Designing an antibody against a bacterial peptidoglycan DD-metalloendopeptidase

The target is a bacterial protein of the peptidoglycan DD-metalloendopeptidase family: MRSPSKWAVIAALATTAFLSGLALPTTATNATNSIGAPVWMSPLPGERPLLTGFHPQAKRGSGAPHATHMGVDFLATFGEEIRAPIDGVISFAGTVNEMPIVVLTHHDQLVLRRTTYLPATTDFAIGYPVMQGVNFARVAPRFHCARPCLHWGERIGARYANPMKHLGQAVLLPRFS

Its site centres on a strand running from S91 to V96, with neighbouring strands and loops. The binder is an antibody Fv, numbered sequentially along each chain, and it starts as: VH: QVQLVQSGAEVKKPGSSVKVSCKASGGSISSLPISWVRQAPGQGLEWMGWILSIIGATNYAQKFQGRVIITADESSNTAYMELNSLKSEDTAVYYCAKGTGYPSSKGGWQDWYALDIWGQGTMVTVSS VL: DIVLTQTPLSLPVSLGDQASISCRSSQSVDNSYERTYLHWYLQKPGQSPKLLIYKTSNRFSGVPDRFSGSGSGTDFTLKISRVEAEDLGVYFCSQSTSSMVDTFGAGTKLELK

Predicted starting complex, target first:
């Protein structure tokens, strides 16, 4: 089995247009690991404290309980740029309970995956394609933590998943002749 | 022209659970803010909670916290409301309803405020 | 904890009458700490509620102009300038919060004398 060899992101223009619009063709731009699975980037650059981890079930018993948390919270600051962890499409941008939220939908051939970013705003419209590593949103000044933070969530279909499990995977490099 | 069609009437015993379905047409269930509202016989309307599954968000009325589970299944385009530990007081018609609100300039929602499309209702009778 | 009080609970009318229904909220809709909105619904016998008026005074699509809503703060009114047979049923006011919590009044039954 050969490792994938990729040097560059290639965007090909779709030939179908309505009025003046062009549908962008999808190209596999994600880095991959040794088995061909996409390697994720953190949505925020640099080493970051994780303020709250993924806790899909409340802790019971005599120990210190914790509430359910369906994503992770990174320490962040207002105006920081948020980058796409993998290729996706902006599928929601708006407010709910005055909280600004952006959602990416990721076209994985096997699963329907979404990632959620709050507090976050975007300059892009719903339907805009975003390649891995591209800044697509900014941290907004509304915070749900005791300190300024960015919530990052992952869903696969209806189920929540821990997005941190994708980080730190090896990147396959192309071979040179 | 979103439409919401609910599952049929159910008769349940106290202590059991009920799961009412709400199938959407004319729009994707994931993109619709869906609220659940019930009405006991001869009584007014009581909000139970909502889901907006594209953002992965739910909110439950305090009265039902711990007994109600609201979900959505995108593959069947259907929302669900499950009410556990049923009592005779839970006898009611259960409605699903779609929120309407400020359209975002980017095509999403900027908070919704009212319920513009209602399902036909599902009668749930809890009797011994 | 919003409480909506509707008056009257029953409103007998003749066709062609003007009707007026009051809704009083325990919390102002102009609360600067949480934005809220006041709405009106009609429920005909055996049917689901239907949205009539949203955000105090805006008629929903397809609602005749004989329906009007007004009010501010805690006091709100729905008026029907000339009642028709299709207007009979139970009217509910509702107040929604910015977290999309809905509170409903107890309803006002508009019925023939």
């Amino acid at each position: 089995m050969r490792s994938p060899s990729k040097w560059a992101v290639i965007a090909a223009l779709a030939t179908t247009a309505f009025l003046s619009g062009l549908a962008l063709p999808t190209t596999a731009t994600n880095a991959t690991n040794s088995i061909g699975a996409p390697v994720w980037m953190s949505p925020l650059p640099g080493e970051r404290p994780l303020l709250t981890g993924f806790h899909p079930q409340a802790k019971r018993g005599s120990g210190a309980p914790h509430a359910t948390h369906m994503g992770v919270d990174f320490l962040a600051t207002f105006g920081e740029e948020i980058r796409a962890p993998i290729d996706g499409v902006i599928s929601f941008a708006g407010t709910v309970n005055e909280m600004p939220i952006v959602v990416l939908t990721h076209h994985d051939q096997l699963v329907l995956r979404r990632t959620t970013y709050l507090p976050a705003t975007t300059d892009f419209a719903i339907g805009y394609p975003v390649m891995q590593g591209v800044n697509f949103a900014r941290v907004a000044p509304r915070f749900h933590c005791a300190r300024p933070c960015l919530h990052w969530g992952e869903r696969i279909g209806a189920r929540y998943a821990n997005p941190m499990k994708h980080l730190g995977q090896a990147v396959l490099l192309p071979r040179f002749s | 022209q979103v439409q919401l069609v609910q599952s049929g009437a159910e008769v349940k015993k106290p202590g059991s659970s009920v799961k009412v379905s709400c199938k959407a047409s004319g729009g994707s269930i994931s993109s619709l803010p869906i609220s659940w509202v019930r009405q006991a016989p001869g009584q007014g309307l009581e909000w139970m909670g909502w889901i907006l599954s594209i953002i992965g968000a739910t909110n439950y009325a305090q009265k039902f916290q711990g007994r109600v589970i609201i979900t959505a299944d995108e593959s069947s385009n259907t929302a669900y409301m499950e009410l556990n530990s049923l009592k005779s007081e839970d006898t009611a018609v259960y409605y699903c309803a779609k929120g309407t609100g400020y359209p975002s300039s980017k095509g999403g929602w900027q908070d919704w405020y009212a319920l513009d499309i209602w399902g036909q209702g599902t009668m749930v009778t809890v009797s011994s | 904890d919003i409480v909506l009080t509707q008056t009257p609970l029953s409103l007998p009318v003749s066709l062609g009458d003007q009707a007026s229904i009051s809704c009083r909220s325990s919390q102002s809709v102009d609360n600067s700490y949480e934005r809220t909105y006041l709405h009106w619904y009609l429920q005909k016998p055996g049917q689901s509620p239907k949205l009539l008026i949203y955000k105090t005074s805006n008629r929903f699509s397809g609602v005749p102009d004989r329906f009007s809503g007004s009010g501010s703060g805690t006091d709100f009114t729905l008026k029907i300038s000339r009642v028709e047979a299709e207007d009979l049923g139970v009217y509910f006011c509702s107040q929604s919060t910015s977290s999309m919590v809905d509170t409903f009044g107890a309803g006002t039954k508009l019925e023939l004398k």

All structures and binding effects here are predictions from computer models, not measurements. Each design is made from, and compared with, the best so far, called the template.

Problem: Heavy-chain I54 rests against target S91, F92 and R114. Would I54W hurt predicted binding?

Solution: Yes, it is predicted to hurt badly. No reliable pose emerges, perhaps because tryptophan is too bulky here.

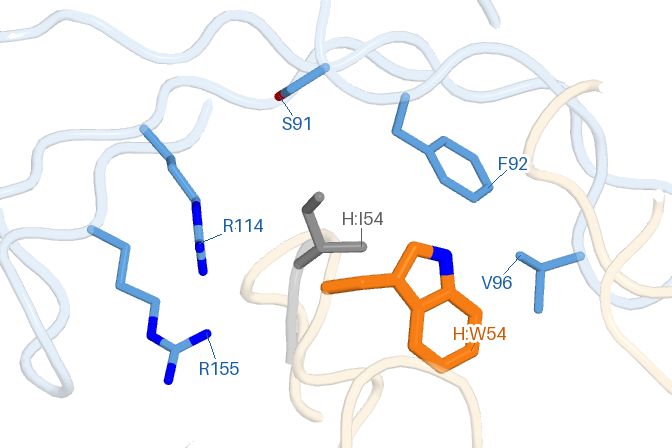
Heavy-chain I54W, old side chain gray and new orange, with target S91, F92 and R114 in blue. In every panel, a dashed line is a polar contact in that particular model; the text follows the consensus of the predictions, so the two can differ.

Problem: Heavy-chain S30 grazes target R114, while D111 hydrogen-bonds to target T95, V96 and N97. Does S30N/D111R outperform the template?

Solution: No, it should fall far behind, with no dependable pose. Reversing the charge at 111 may disrupt those bonds, though neither edit is tested alone.

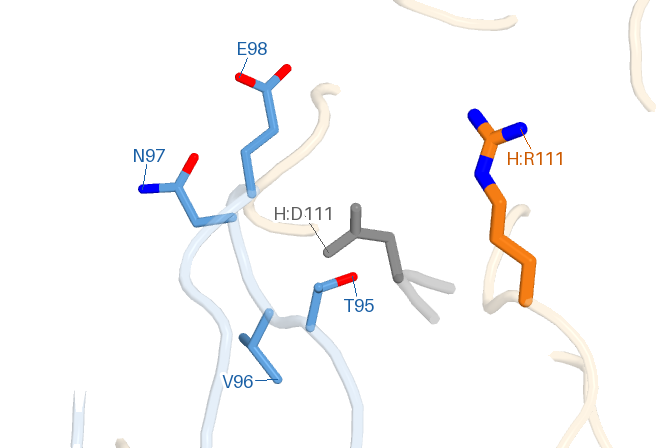
Heavy-chain D111R, overlaid on the earlier pose, near target T95, V96 and N97.

Problem: Heavy-chain W109 lies against target F92 and pairs backbones with T95. Would W109N be expected to raise or lower binding?

Solution: Raise it, most likely. The binder shifts, and N109 hydrogen-bonds to the backbone of target G94, I101, A120 and T122. Heavy-chain Q110 now pairs with target A93 and T95, and heavy-chain W112 covers F92. A small amide, able to donate and accept hydrogen bonds, seems to suit this exposed backbone. This becomes the template.

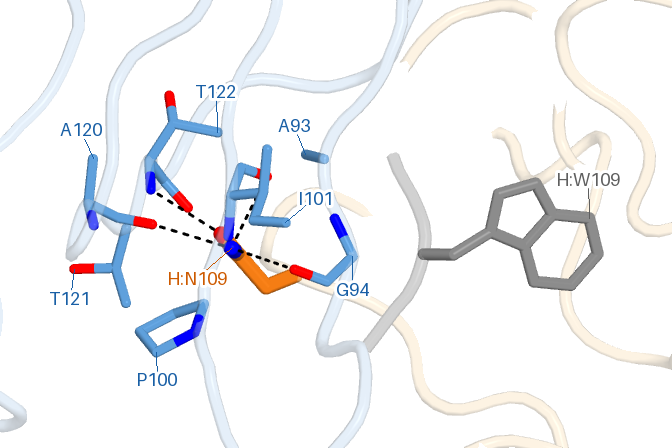
Heavy-chain W109N, old binder overlaid on the new pose, with target G94, I101, A120 and T122.

Problem: Heavy-chain N109 and Q110 both bond to target backbone. Would N109Y/Q110R hurt?

Solution: Yes, binding is expected to weaken. The pose moves and both residues only skim the strand, suggesting that the larger pair cannot settle in.

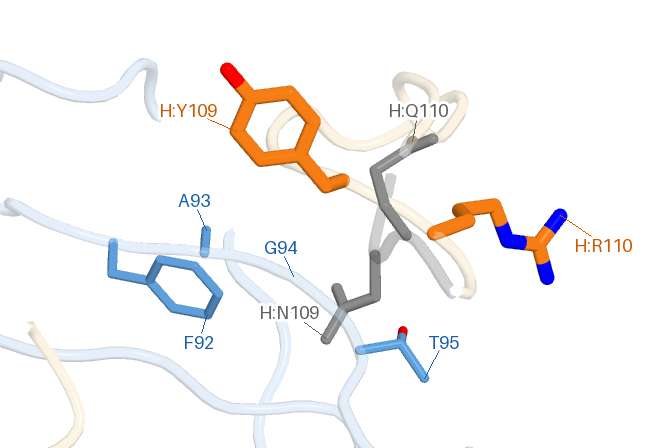
Heavy-chain N109Y/Q110R, old binder overlaid on the new pose, beside target A93, G94 and T95.

Problem: Heavy-chain G107 brushes target D123, and N109 sits against A93, G94 and T121. Does G107A/N109G beat the template?

Solution: No, it is predicted to do much worse. Neither residue keeps a steady contact, and heavy-chain Q110 loses its pairing. Glycine probably leaves the loop without an anchor, though G107A may contribute.

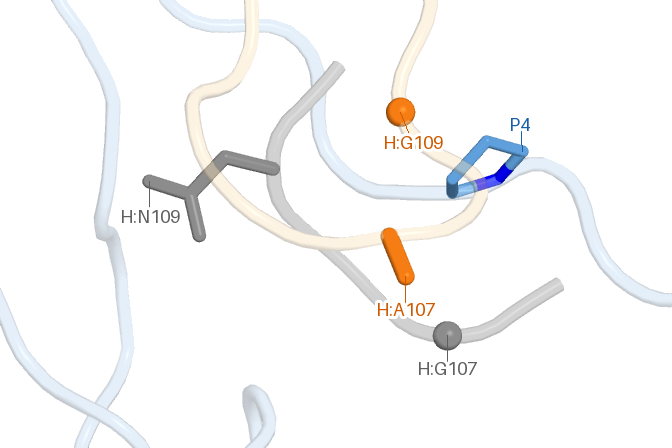
Heavy-chain G107A/N109G, old binder overlaid on the new pose, with target P4.

Problem: Heavy-chain G107 and G108 make only glancing contact around target D123. Is G107S/G108N predicted to raise or lower binding?

Solution: Raise it, the model predicts. S107 meets target T121, while N108 bonds to the backbone of T122, D123 and F124. The pair appears to extend the polar grip along this loop, and joins the template.

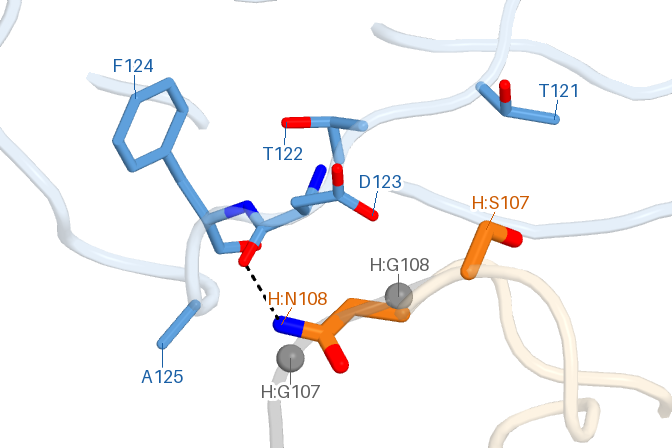
Heavy-chain G107S/G108N beside target T121 through F124.

Problem: Heavy-chain N108 and N109 both bond to the target loop around T122. Would N108G/N109W hurt?

Solution: Yes, the predicted loss is large. The pose shifts, G108 loses contact and W109 merely grazes target T95. Removing both amides likely releases the loop.

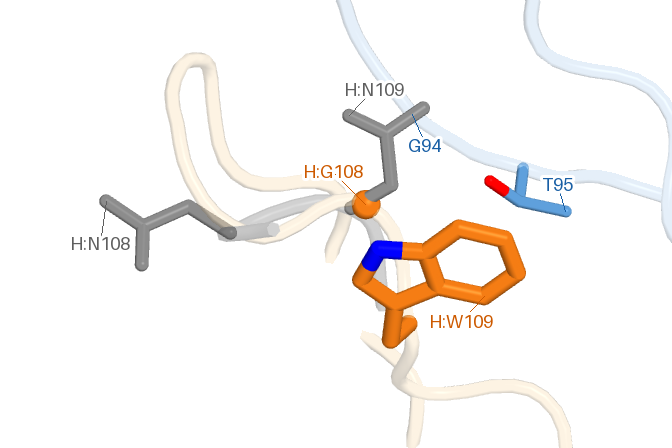
Heavy-chain N108G/N109W, old binder overlaid on the new pose, near target G94 and T95.

Problem: Heavy-chain I55 nestles against target F92 and I101. Does I55L outperform the template?

Solution: No, they should perform alike. Leucine keeps the same contacts, so this hydrophobic patch seems to accept either shape. The template keeps I55.

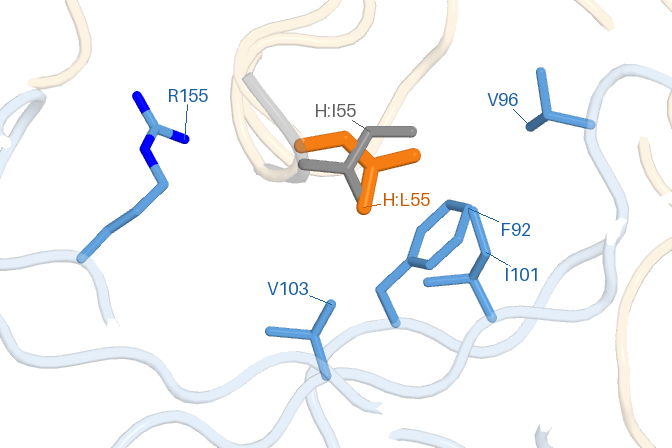
Heavy-chain I55L against target F92 and I101.

Problem: Heavy-chain S107 touches target T121, and N108 holds T122 through F124. Would S107D/N108G be expected to raise or lower binding?

Solution: Lower it, most likely. Both positions disengage, and heavy-chain N109 loses its bonds to target G94 and I101. The lost amide may be responsible, or repulsion between the new aspartate and target D123.

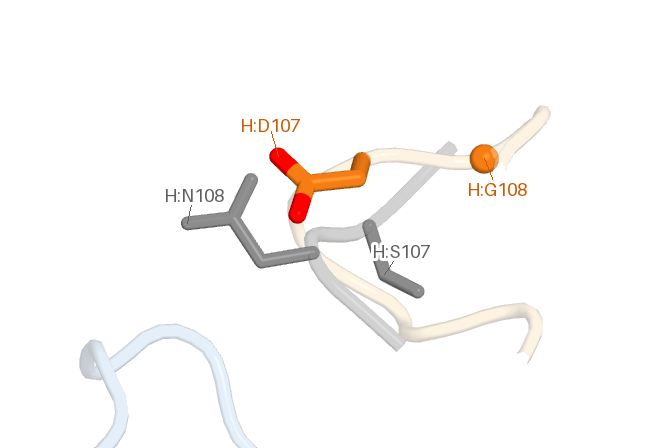
Heavy-chain S107D/N108G, old binder overlaid on the new pose, with no target residue near enough to draw.

Problem: Heavy-chain I55 contacts target F92 and I101, while G99 has no steady partner. Would I55L/G99K hurt?

Solution: No, it should help, actually. L55 keeps those contacts, and heavy-chain W112 gains a bond to the backbone of target T95. Since I55L alone was neutral, G99K or the combination seems responsible. K99 makes no lasting contact, so the mechanism is unclear. Both edits enter the template.

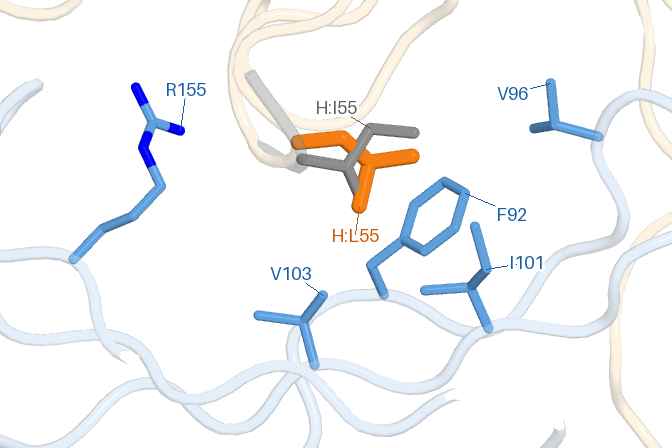
Heavy-chain I55L with target F92, I101 and V103.

Problem: Heavy-chain I54 fits among target S91, F92, V103 and R114, and N108 binds T122 through F124. Does I54W/N108I outperform the template?

Solution: No, it is expected to trail badly, with no trustworthy pose. I54W did the same alone earlier, so the cost of N108I is unknown.

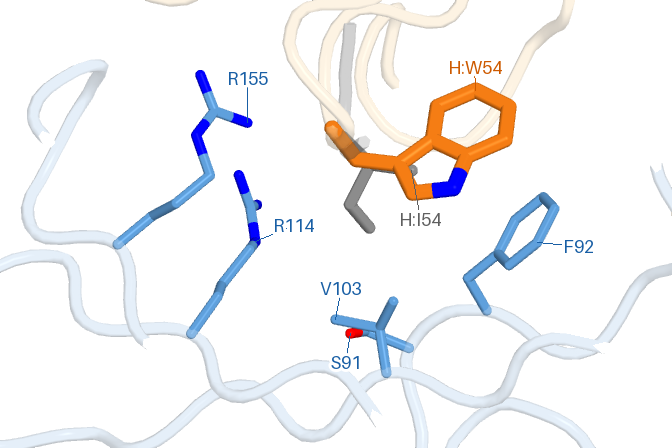
Heavy-chain I54W, overlaid on the earlier pose, among target S91, F92, V103 and R114.

Problem: Heavy-chain S107 touches target T121, and light-chain S98 hydrogen-bonds to target N97 and E98. Is heavy-chain S107G with light-chain S98Y predicted to raise or lower binding?

Solution: Lower it, by prediction. G107 slips off T121, and Y98 keeps the backbone pairing with N97 but loses the bond to E98. Either loss could matter.

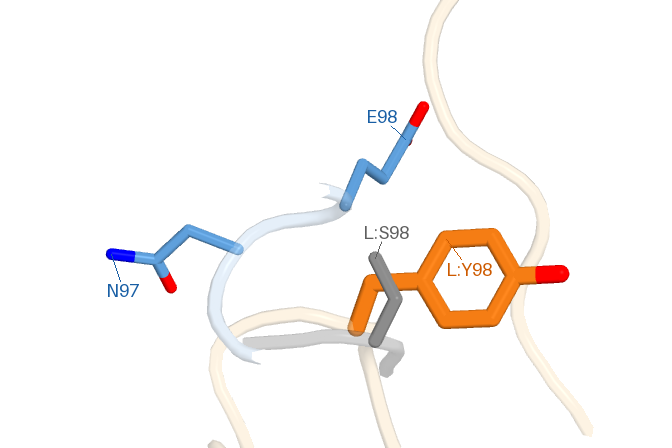
Light-chain S98Y beside target N97 and E98.

Problem: Heavy-chain G56 skims target R155 and Y160, while W112 covers F92 and bonds to T95. Would G56D/W112N hurt?

Solution: Yes, it is predicted to hurt. The pose shifts; D56 meets R155 and bonds to Y160, but N112 loses contact. The missing aromatic packing may outweigh those gains.

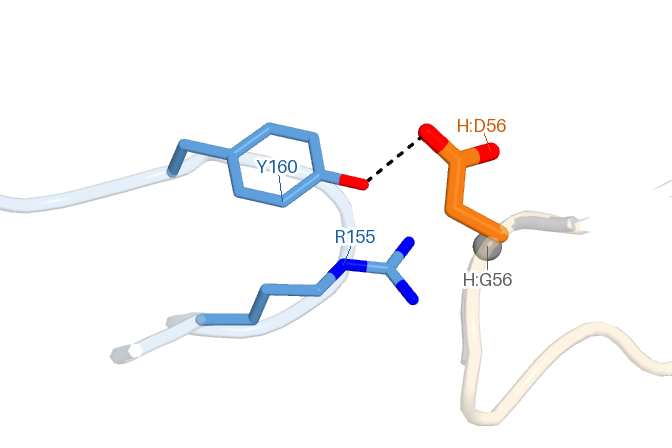
Heavy-chain G56D with target R155 and Y160.

Problem: Heavy-chain L52 leans on target F92, and light-chain S98 bonds to target N97 and E98. Does heavy-chain L52F with light-chain S98F beat the template?

Solution: No, it is predicted to be far weaker. Both rings add packing, but the E98 bond disappears, and heavy-chain W50 and I54 leave target V96 and V103. The added bulk probably displaces the binder.

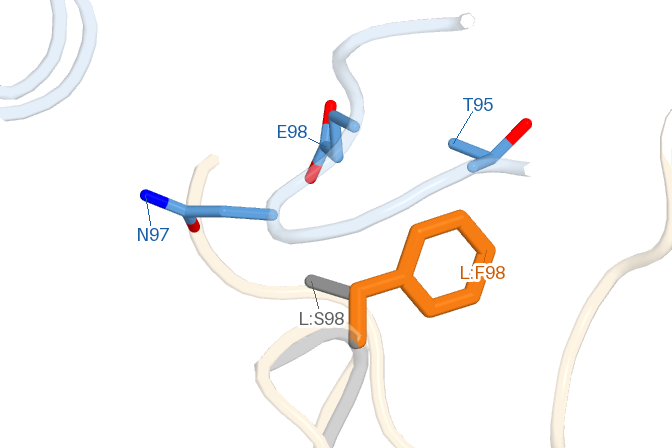
Light-chain S98F, old binder overlaid on the new pose, with target T95, N97 and E98.

Problem: Heavy-chain S107 and N109 both touch target T121, with N109 also bonding to nearby backbone. Would S107G/N109Y be expected to raise or lower binding?

Solution: Lower it, most likely. Y109 bonds to T121 but gives up asparagine's network, G107 hardly makes contact, and heavy-chain N108 unpairs from target T122. Tyrosine seems a poor stand-in, though it is never tested alone.

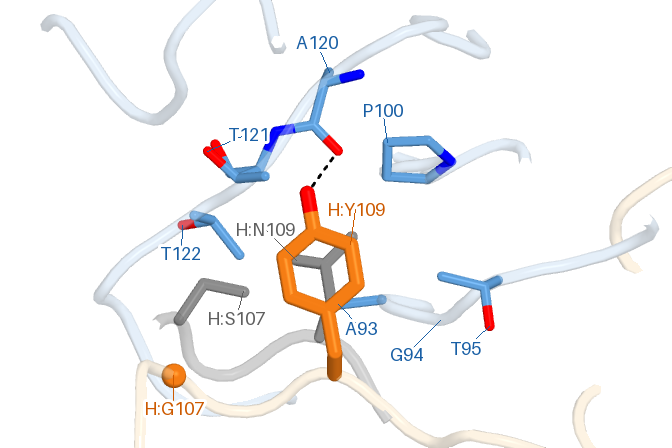
Heavy-chain S107G/N109Y near target G94, T121 and T122.

Problem: Heavy-chain W50 rests on target V96, and S107 on T121. Would W50V/S107Q hurt?

Solution: Yes, weaker binding is expected. Q107 still reaches T121, but V50 loses V96, making the shortened side chain the likelier cause.

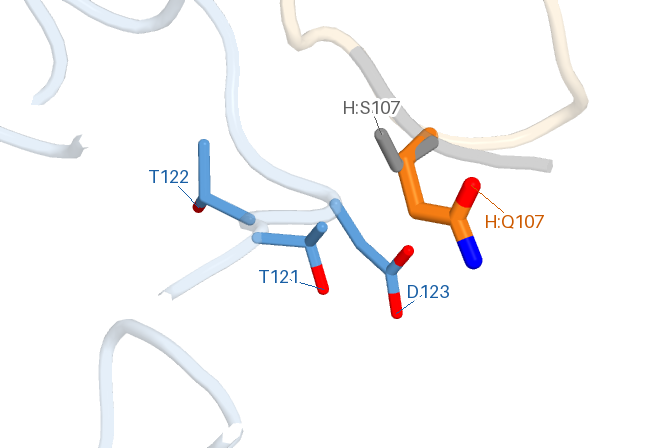
Heavy-chain S107Q beside target T121, T122 and D123.

The best design carries heavy-chain I55L/G99K/G107S/G108N/W109N. It has a confidently modelled interface and is predicted to bind far better than the start: VH: QVQLVQSGAEVKKPGSSVKVSCKASGGSISSLPISWVRQAPGQGLEWMGWILSILGATNYAQKFQGRVIITADESSNTAYMELNSLKSEDTAVYYCAKKTGYPSSKSNNQDWYALDIWGQGTMVTVSS VL: DIVLTQTPLSLPVSLGDQASISCRSSQSVDNSYERTYLHWYLQKPGQSPKLLIYKTSNRFSGVPDRFSGSGSGTDFTLKISRVEAEDLGVYFCSQSTSSMVDTFGAGTKLELK

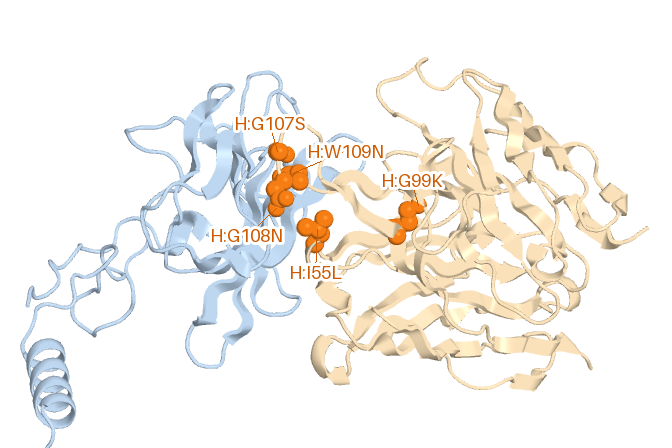
The final complex, target pale blue and binder pale orange, with changed side chains as orange spheres.

What does this target want? The predictions favor small polar residues against its exposed backbone: asparagine at heavy-chain 109, where the evidence is most direct, together with S107 and N108, while Q110 pairs with the target strand. Around target F92, V96, I101 and V103, they favor hydrophobic packing from heavy-chain W50, L52, I54, W112 and either leucine or isoleucine at 55. Lysine at heavy-chain 99 is favored alongside L55, for reasons the contacts leave unexplained.

At the edges, light-chain S98 hydrogen-bonds to target E98, and heavy-chain E74, never varied, forms a salt bridge with target R114. The predictions disfavor tryptophan at heavy-chain 54, and aromatics or glycine at 109. On evidence from paired edits only, they also disfavor glycine at heavy-chain 107 or 108, shrinking heavy-chain W50 or W112, and aromatic rings at heavy-chain 52 or light-chain 98.